Engineer: A histidine in a loop of the target, flanked by histidine-free stretches on either side, is a landmark of this site. The target is the ferredoxin subunit of naphthalene 1,2-dioxygenase from Cellvibrionales, and the binder is a helical minibinder of 86 residues.

The target sequence is: MTTTTDTLIPAIDITDNKSVAVSLEGKNILICKSNGDYYAVDNQCTHQRAELTAGRIRNCYLACPLHGVRFDLRSGMPKGELTRVPLKTYPVSVAEDGNLHLVLD

The starting design is: SGHLEFVRKMSELLREGEIDEGELERVFQEQHVLMTQSLDRDLEREGRSGEKEKARLRRALRKEMREHMQEIIEDEMEARRRRALQ

Here is the predicted structure of the unmutated complex.
């Protein structure tokens, strides 16, 4: 049985290729939308620990605002070589009430 | 911050016709110098200042920036095609 956490963020509030930061259970999480799908990752770039808030999203890749390190939102894996450490990802679903829910564990 | 704001501005200038692709390339080369300096300072702060490591990360940064430039160009060319079809 998978336990989800209600983010209190309606799915419709997130525009395609945009993101929203949320604090849940002591975790700083970035919820992203790309190509109609939702993704959630730790809101800290693994290159230089910068927050990823407002980073450019394109074709399911999120670019760090500081040096442009790109991460695949589907897997957390970096595309280039500036870091080899992936972002932690969290499964996302749209609940019947329209809110986004995450699996944090 | 640095990269985000730079990419937003370059995309805007290209869309508005204020720069062409050649001018975009020149501006990216200038930005690369600034980003390399930032990378070097971060590495020194972390105690990772060996010359082989710096060289590797500078190459990775150059590749990353070139790909971002290519994405900006591709997106604008696609946008122009869509506008031409309206």
């Amino acid at each position: 049985m998978t336990t989800t956490t209600d983010t209190l963020i309606p799915a419709i509030d997130i525009t395609d290729n945009k993101s929203v930061a949320v604090s849940l259970e002591g975790k700083n999480i970035l919820i992203c939308k790309s190509n109609g799908d939702y993704y959630a990752v730790d809101n800290q770039c693994t290159h230089q620990r910068a927050e990823l808030t407002a980073g450019r999203i394109r074709n399911c890749y999120l670019a760090c605002p500081l040096h442009g390190v790109r991460f695949d939102l589907r897997s957390g894996m970096p595309k280039g070589e500036l870091t080899r450490v992936p972002l932690k990802t969290y499964p996302v679903s749209v609940a019947e009430d329209g809110n986004l829910h995450l699996v944090l564990d | 911050s640095g990269h985000l704001e730079f990419v937003r501005k370059m995309s805007e200038l290209l869309r508005e016709g204020e720069i062409d692709e050649g001018e975009l390339e020149r501006v990216f080369q200038e930005q690369h110098v600034l980003m390399t300096q930032s990378l070097d300072r971060d590495l020194e702060r972390e105690g990772r200042s060996g010359e082989k490591e710096k060289a590797r990360l500078r190459r990775a940064l150059r590749k990353e920036m070139r790909e971002h430039m290519q994405e900006i160009i591709e997106d604008e060319m696609e946008a122009r095609r869509r506008r031409a079809l309206q």

Analyst: Both the structures and the binding outcomes are computed from models of the complex, not measured. At the start, the binder's first helix lies against target Pro65, and its second meets that histidine, His67. The third runs from target Leu82 to Arg70, Arg58 and Arg56.

Engineer: The first trial is H68W, in the third helix. Binder His68 hydrogen-bonds to the backbone of target Gly68 and rests on Arg70. What does tryptophan do?

Analyst: Predicted affinity decreases. Tryptophan keeps both contacts and reaches target His67, but binder Glu64 trades its bond to the target's Arg70 backbone for one to Gly80. The larger ring may crowd its neighbour.

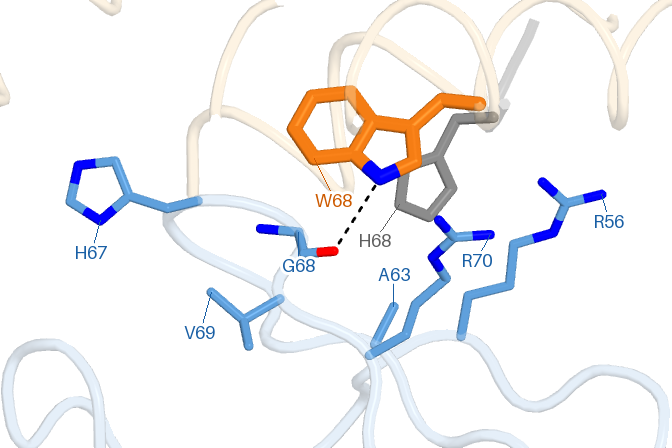
H68W is shown with the old side chain gray, the new one orange, and target residues including His67, Gly68 and Arg70 blue. In every panel, a dashed line is a polar contact in that particular model; the discussion ignores those that don't recur across predictions.

Engineer: In the second helix, binder Asp42 lies against target Gln48. How does D42A fare?

Analyst: Predicted affinity is about the same, so aspartate stays. Alanine hardly reaches Gln48, which suggests that this contact contributes little.

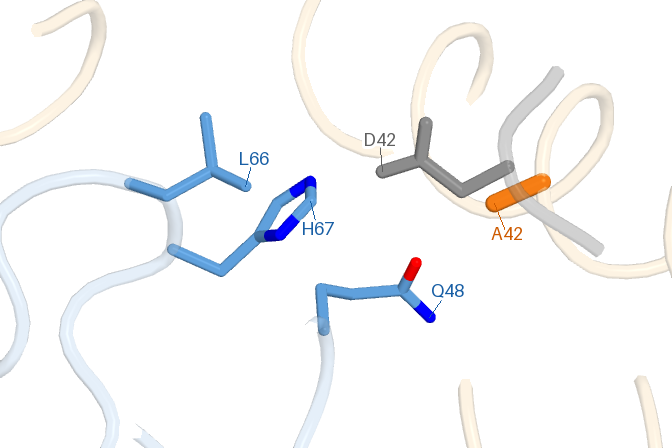
D42A is shown with target Gln48, Leu66 and His67.

Engineer: Binder Met35, on the same helix, touches target His67. What about M35Y?

Analyst: That replacement is expected to hurt. Tyrosine touches His67 too, so the contacts do not explain the loss.

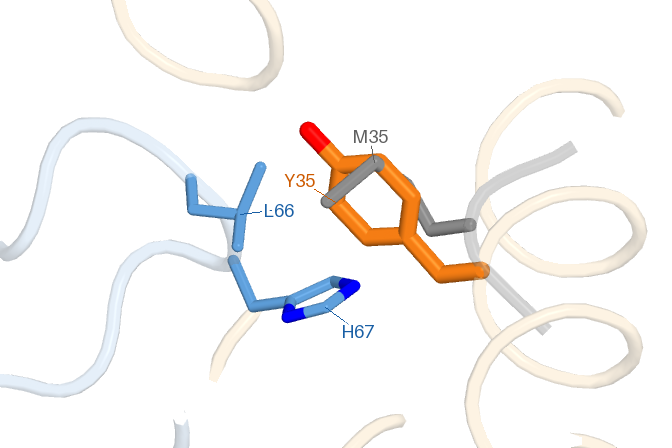
M35Y appears beside target Leu66 and His67.

Engineer: L57F and E64R come together in the third helix. Both original residues touch target Leu82. Binder Glu64 also meets target Gly68 and engages Arg70 through a salt bridge and a bond to its backbone. What happens?

Analyst: The pair is far inferior by the score, and the binder cannot be placed reliably. An arginine facing target Arg70 could bring crowding and repulsion, but neither replacement can be blamed alone.

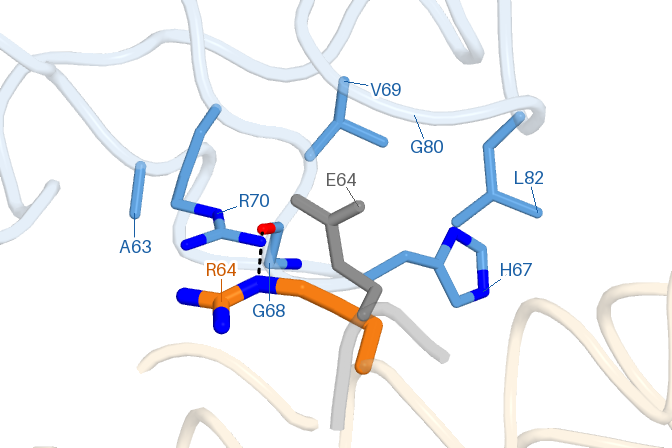
E64R is shown among target Gly68, Arg70 and Leu82.

Engineer: In the first helix, binder His3 touches target His67 and Gly68, and its backbone hydrogen-bonds to that of Pro65. What does H3F bring?

Analyst: Predicted affinity increases greatly, and this becomes the current lead. Phenylalanine keeps those contacts, packs against target Ala63 and Pro65, and adds a backbone bond to Leu66. A nonpolar ring probably sits better on this largely nonpolar patch.

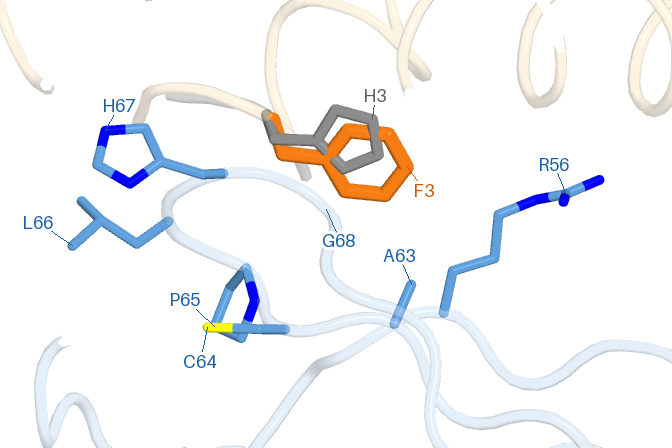
H3F is shown with target Ala63, Pro65, Leu66, His67 and Gly68.

Engineer: With binder Phe3 carried forward, Glu64 still meets target Gly68 and Arg70. How does E64Y compare?

Analyst: It is expected to hurt badly. No dependable arrangement of the complex emerges, so it is only an inference that the ring is too bulky here.

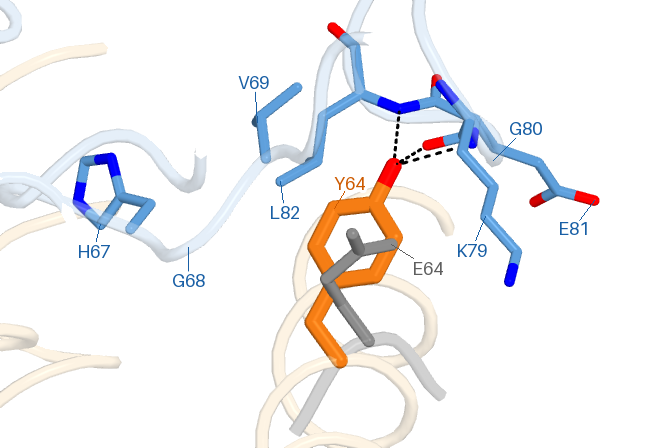
E64Y appears with target Gly68, Val69, Gly80 and Leu82.

Engineer: Binder Ile72, in the third helix, only grazes target Arg56. What about I72Y?

Analyst: Predicted affinity decreases sharply. Tyrosine does rest on that arginine, but binder Phe3 loses its packing against target Ala63 and Pro65, and binder Leu4 leaves target Ala54 for other partners. The added bulk seems to disturb the first helix.

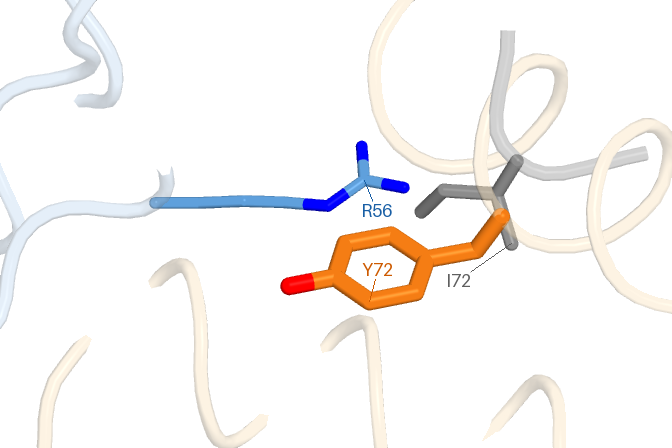
I72Y is shown beside target Arg56.

Engineer: E64D shortens the binder glutamate that touches target Gly68 and pairs with Arg70. What is the result?

Analyst: It is about level by the score, and the current lead keeps glutamate. Aspartate only brushes target Arg70, Lys79 and Leu82. The salt bridge therefore looks dispensable, and avoiding bulk may matter more at this position.

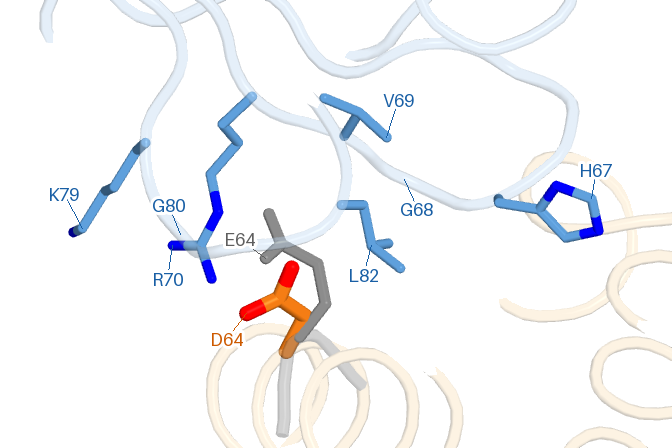
E64D is shown with target Arg70, Lys79 and Leu82.

Engineer: Binder Leu61, also in the third helix, lies against target His67 and Leu82. How does L61S do?

Analyst: It is far inferior by the score. Serine scarcely reaches Leu82, and the binder shifts, gaining contacts with target Gln48 and Arg84 while its first helix loses packing. Leucine's nonpolar bulk probably helps hold the binder in position.

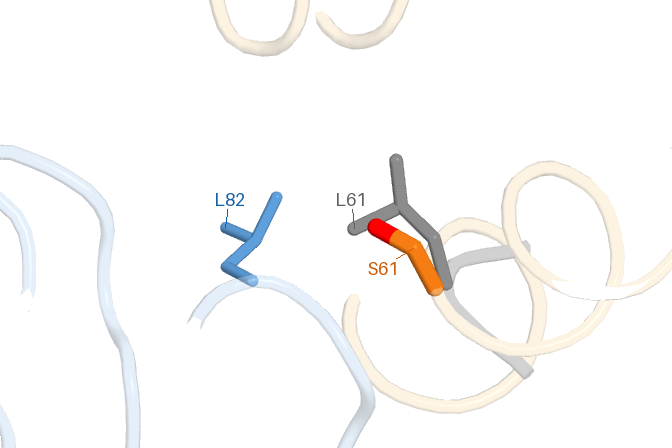
L61S is shown near target Leu82, with the old binder laid onto the new pose.

Engineer: One turn away, binder Leu57 also touches target Leu82. What does L57Q do?

Analyst: It is expected to help, and it joins the current lead. Glutamine hydrogen-bonds to target His47 and to the backbone of Leu82. Its amide apparently satisfies polar groups that leucine cannot.

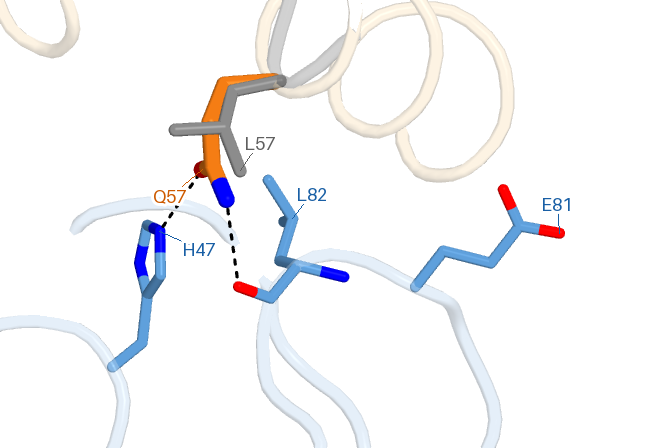
L57Q appears with target His47, Glu81 and Leu82.

Engineer: H68L replaces the binder histidine that bonds to the target's Gly68 backbone and leans on Arg70. How does that fare?

Analyst: Predicted affinity decreases steeply. Leucine touches target Arg56 instead, and binder Phe3 and Leu4 lose their backbone bonds to target Pro65. A leucine side chain cannot hydrogen-bond, and the missing link to Gly68 may unsettle the neighbouring contacts.

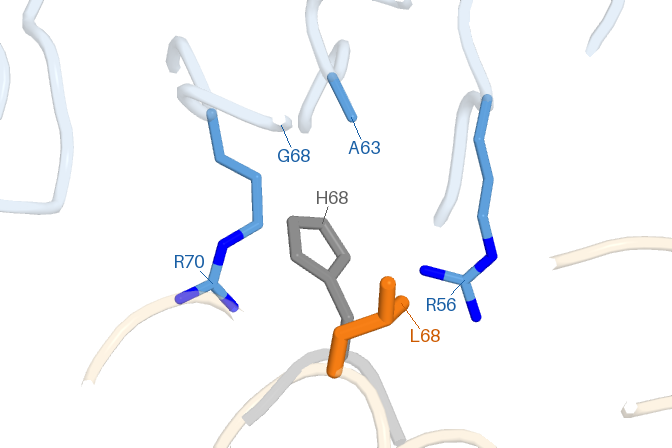
H68L is shown with target Arg56, Gly68 and Arg70.

Engineer: In the second helix, binder Leu39 touches target His67 and bonds to it through its own backbone. And L39I?

Analyst: Predicted affinity is essentially unchanged, so the current lead stands. Isoleucine touches target His47 as well as His67 but lacks the hydrogen bond, and binder Asp75 loses its packing against target Arg58. Gains and losses may cancel.

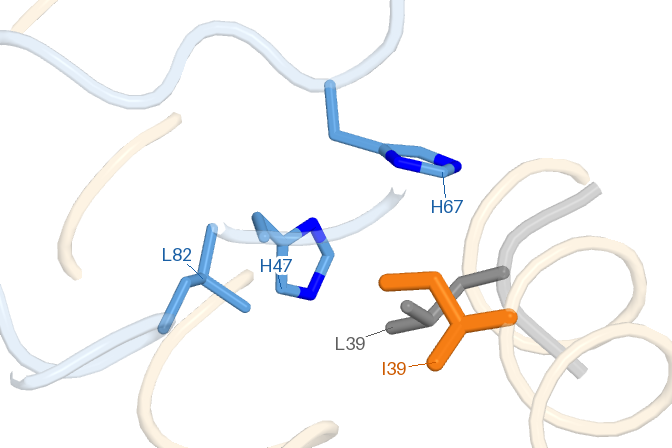
L39I is shown among target His47, His67 and Leu82.

Engineer: Binder Gln57 bonds to target His47 and the Leu82 backbone. What happens with Q57W?

Analyst: The replacement is inferior by the score. Tryptophan rests on Leu82 without either bond, and binder Leu61 loses its contact there. As with leucine, packing alone seems a poorer match than the amide.

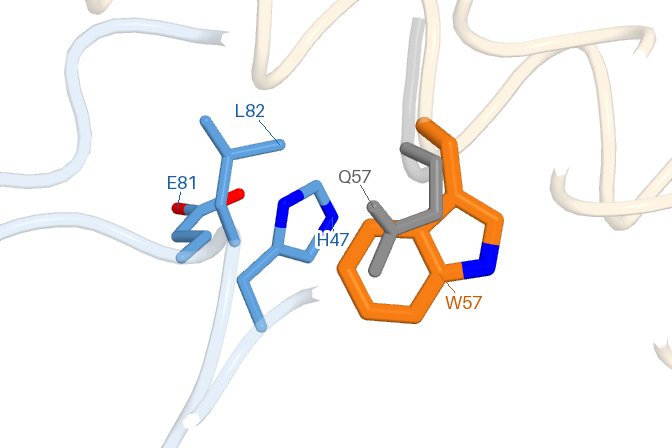
Q57W appears beside target His47, Glu81 and Leu82.

Engineer: The next trial combines L39F and E71Q. Binder Leu39 meets target His67, while Glu71, in the binder's third helix, forms salt bridges with target Arg58 and Arg70. What is predicted?

Analyst: Together they are expected to hurt greatly. Phenylalanine touches target His47, His67 and Leu82, while binder Leu61 loses Leu82. Glutamine still touches Arg58 but forms neither bridge, and binder Glu74 loses its own bridge to Arg58. Crowding, lost charge or both could be responsible.

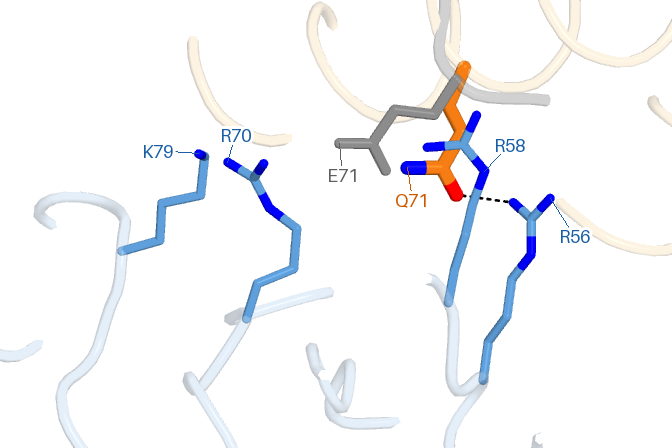
E71Q is shown with target Arg56, Arg58 and Arg70.

Engineer: Now L39I is paired with H68Q. Binder Leu39 contacts target His67, and binder His68 contacts target Gly68 and Arg70. How does this pair do?

Analyst: It is superior by the score, and both replacements enter the current lead. Isoleucine touches target His47 and His67, and glutamine preserves the Gly68 backbone bond and the Arg70 contact. Binder Ser38 also gains packing against His67. Since L39I alone makes little difference, glutamine probably supplies the gain, though it may need the isoleucine. A flexible amide might make the same bond with less strain.

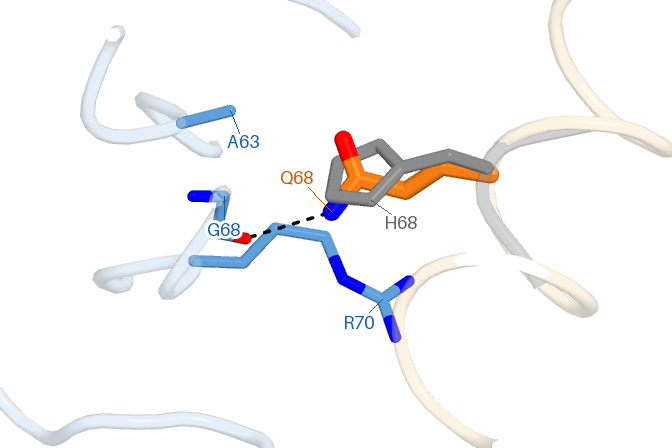
H68Q is shown with target Ala63, Gly68 and Arg70.

Engineer: F3H restores the binder's original histidine. Phe3 currently touches target Pro65, His67 and Gly68, with backbone bonds to Pro65 and Leu66. What follows?

Analyst: Predicted affinity decreases, so phenylalanine stays. Histidine keeps both backbone bonds but no longer packs against Pro65, which points to nonpolar contact as phenylalanine's advantage.

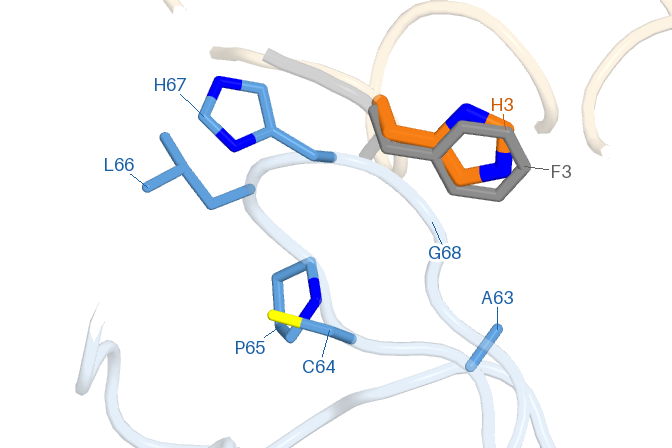
F3H appears with target Pro65, Leu66, His67 and Gly68.

Engineer: Which design is best overall?

Analyst: The one carrying H3F, L39I, L57Q and H68Q, whose predicted affinity is far above that of the start.

Its sequence is: SGFLEFVRKMSELLREGEIDEGELERVFQEQHVLMTQSIDRDLEREGRSGEKEKARQRRALRKEMREQMQEIIEDEMEARRRRALQ

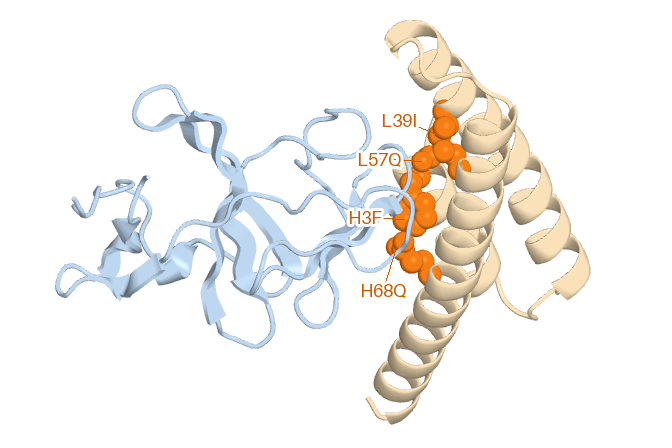
The whole final complex is shown with the target pale blue, the binder pale orange, and side chains that differ from the start as orange spheres.

Engineer: What does this target want from a binder?

Analyst: The predictions favor a nonpolar ring at binder position 3, against target Pro65, with backbone bonds from positions 3 and 4 to that loop. They favor leucine at 61 against target Leu82. At 57 and 68 they favor glutamine, the first bonding to target His47 and the Leu82 backbone, the second to the Gly68 backbone. Beside target His67, methionine is preferred to tyrosine at binder position 35, while 39 accepts leucine or isoleucine.

Acidic residues at binder positions 67, 71, 74 and 75 complement the target's arginines in the model, though no trial isolates their value. Position 42 tolerates alanine, and 64 tolerates aspartate. The predictions disfavor large aromatic side chains at 57, 64, 68 and 72, serine at 61 and leucine at 68. Above all, they disfavor gaining a local contact at the cost of the first helix's hold on the target loop.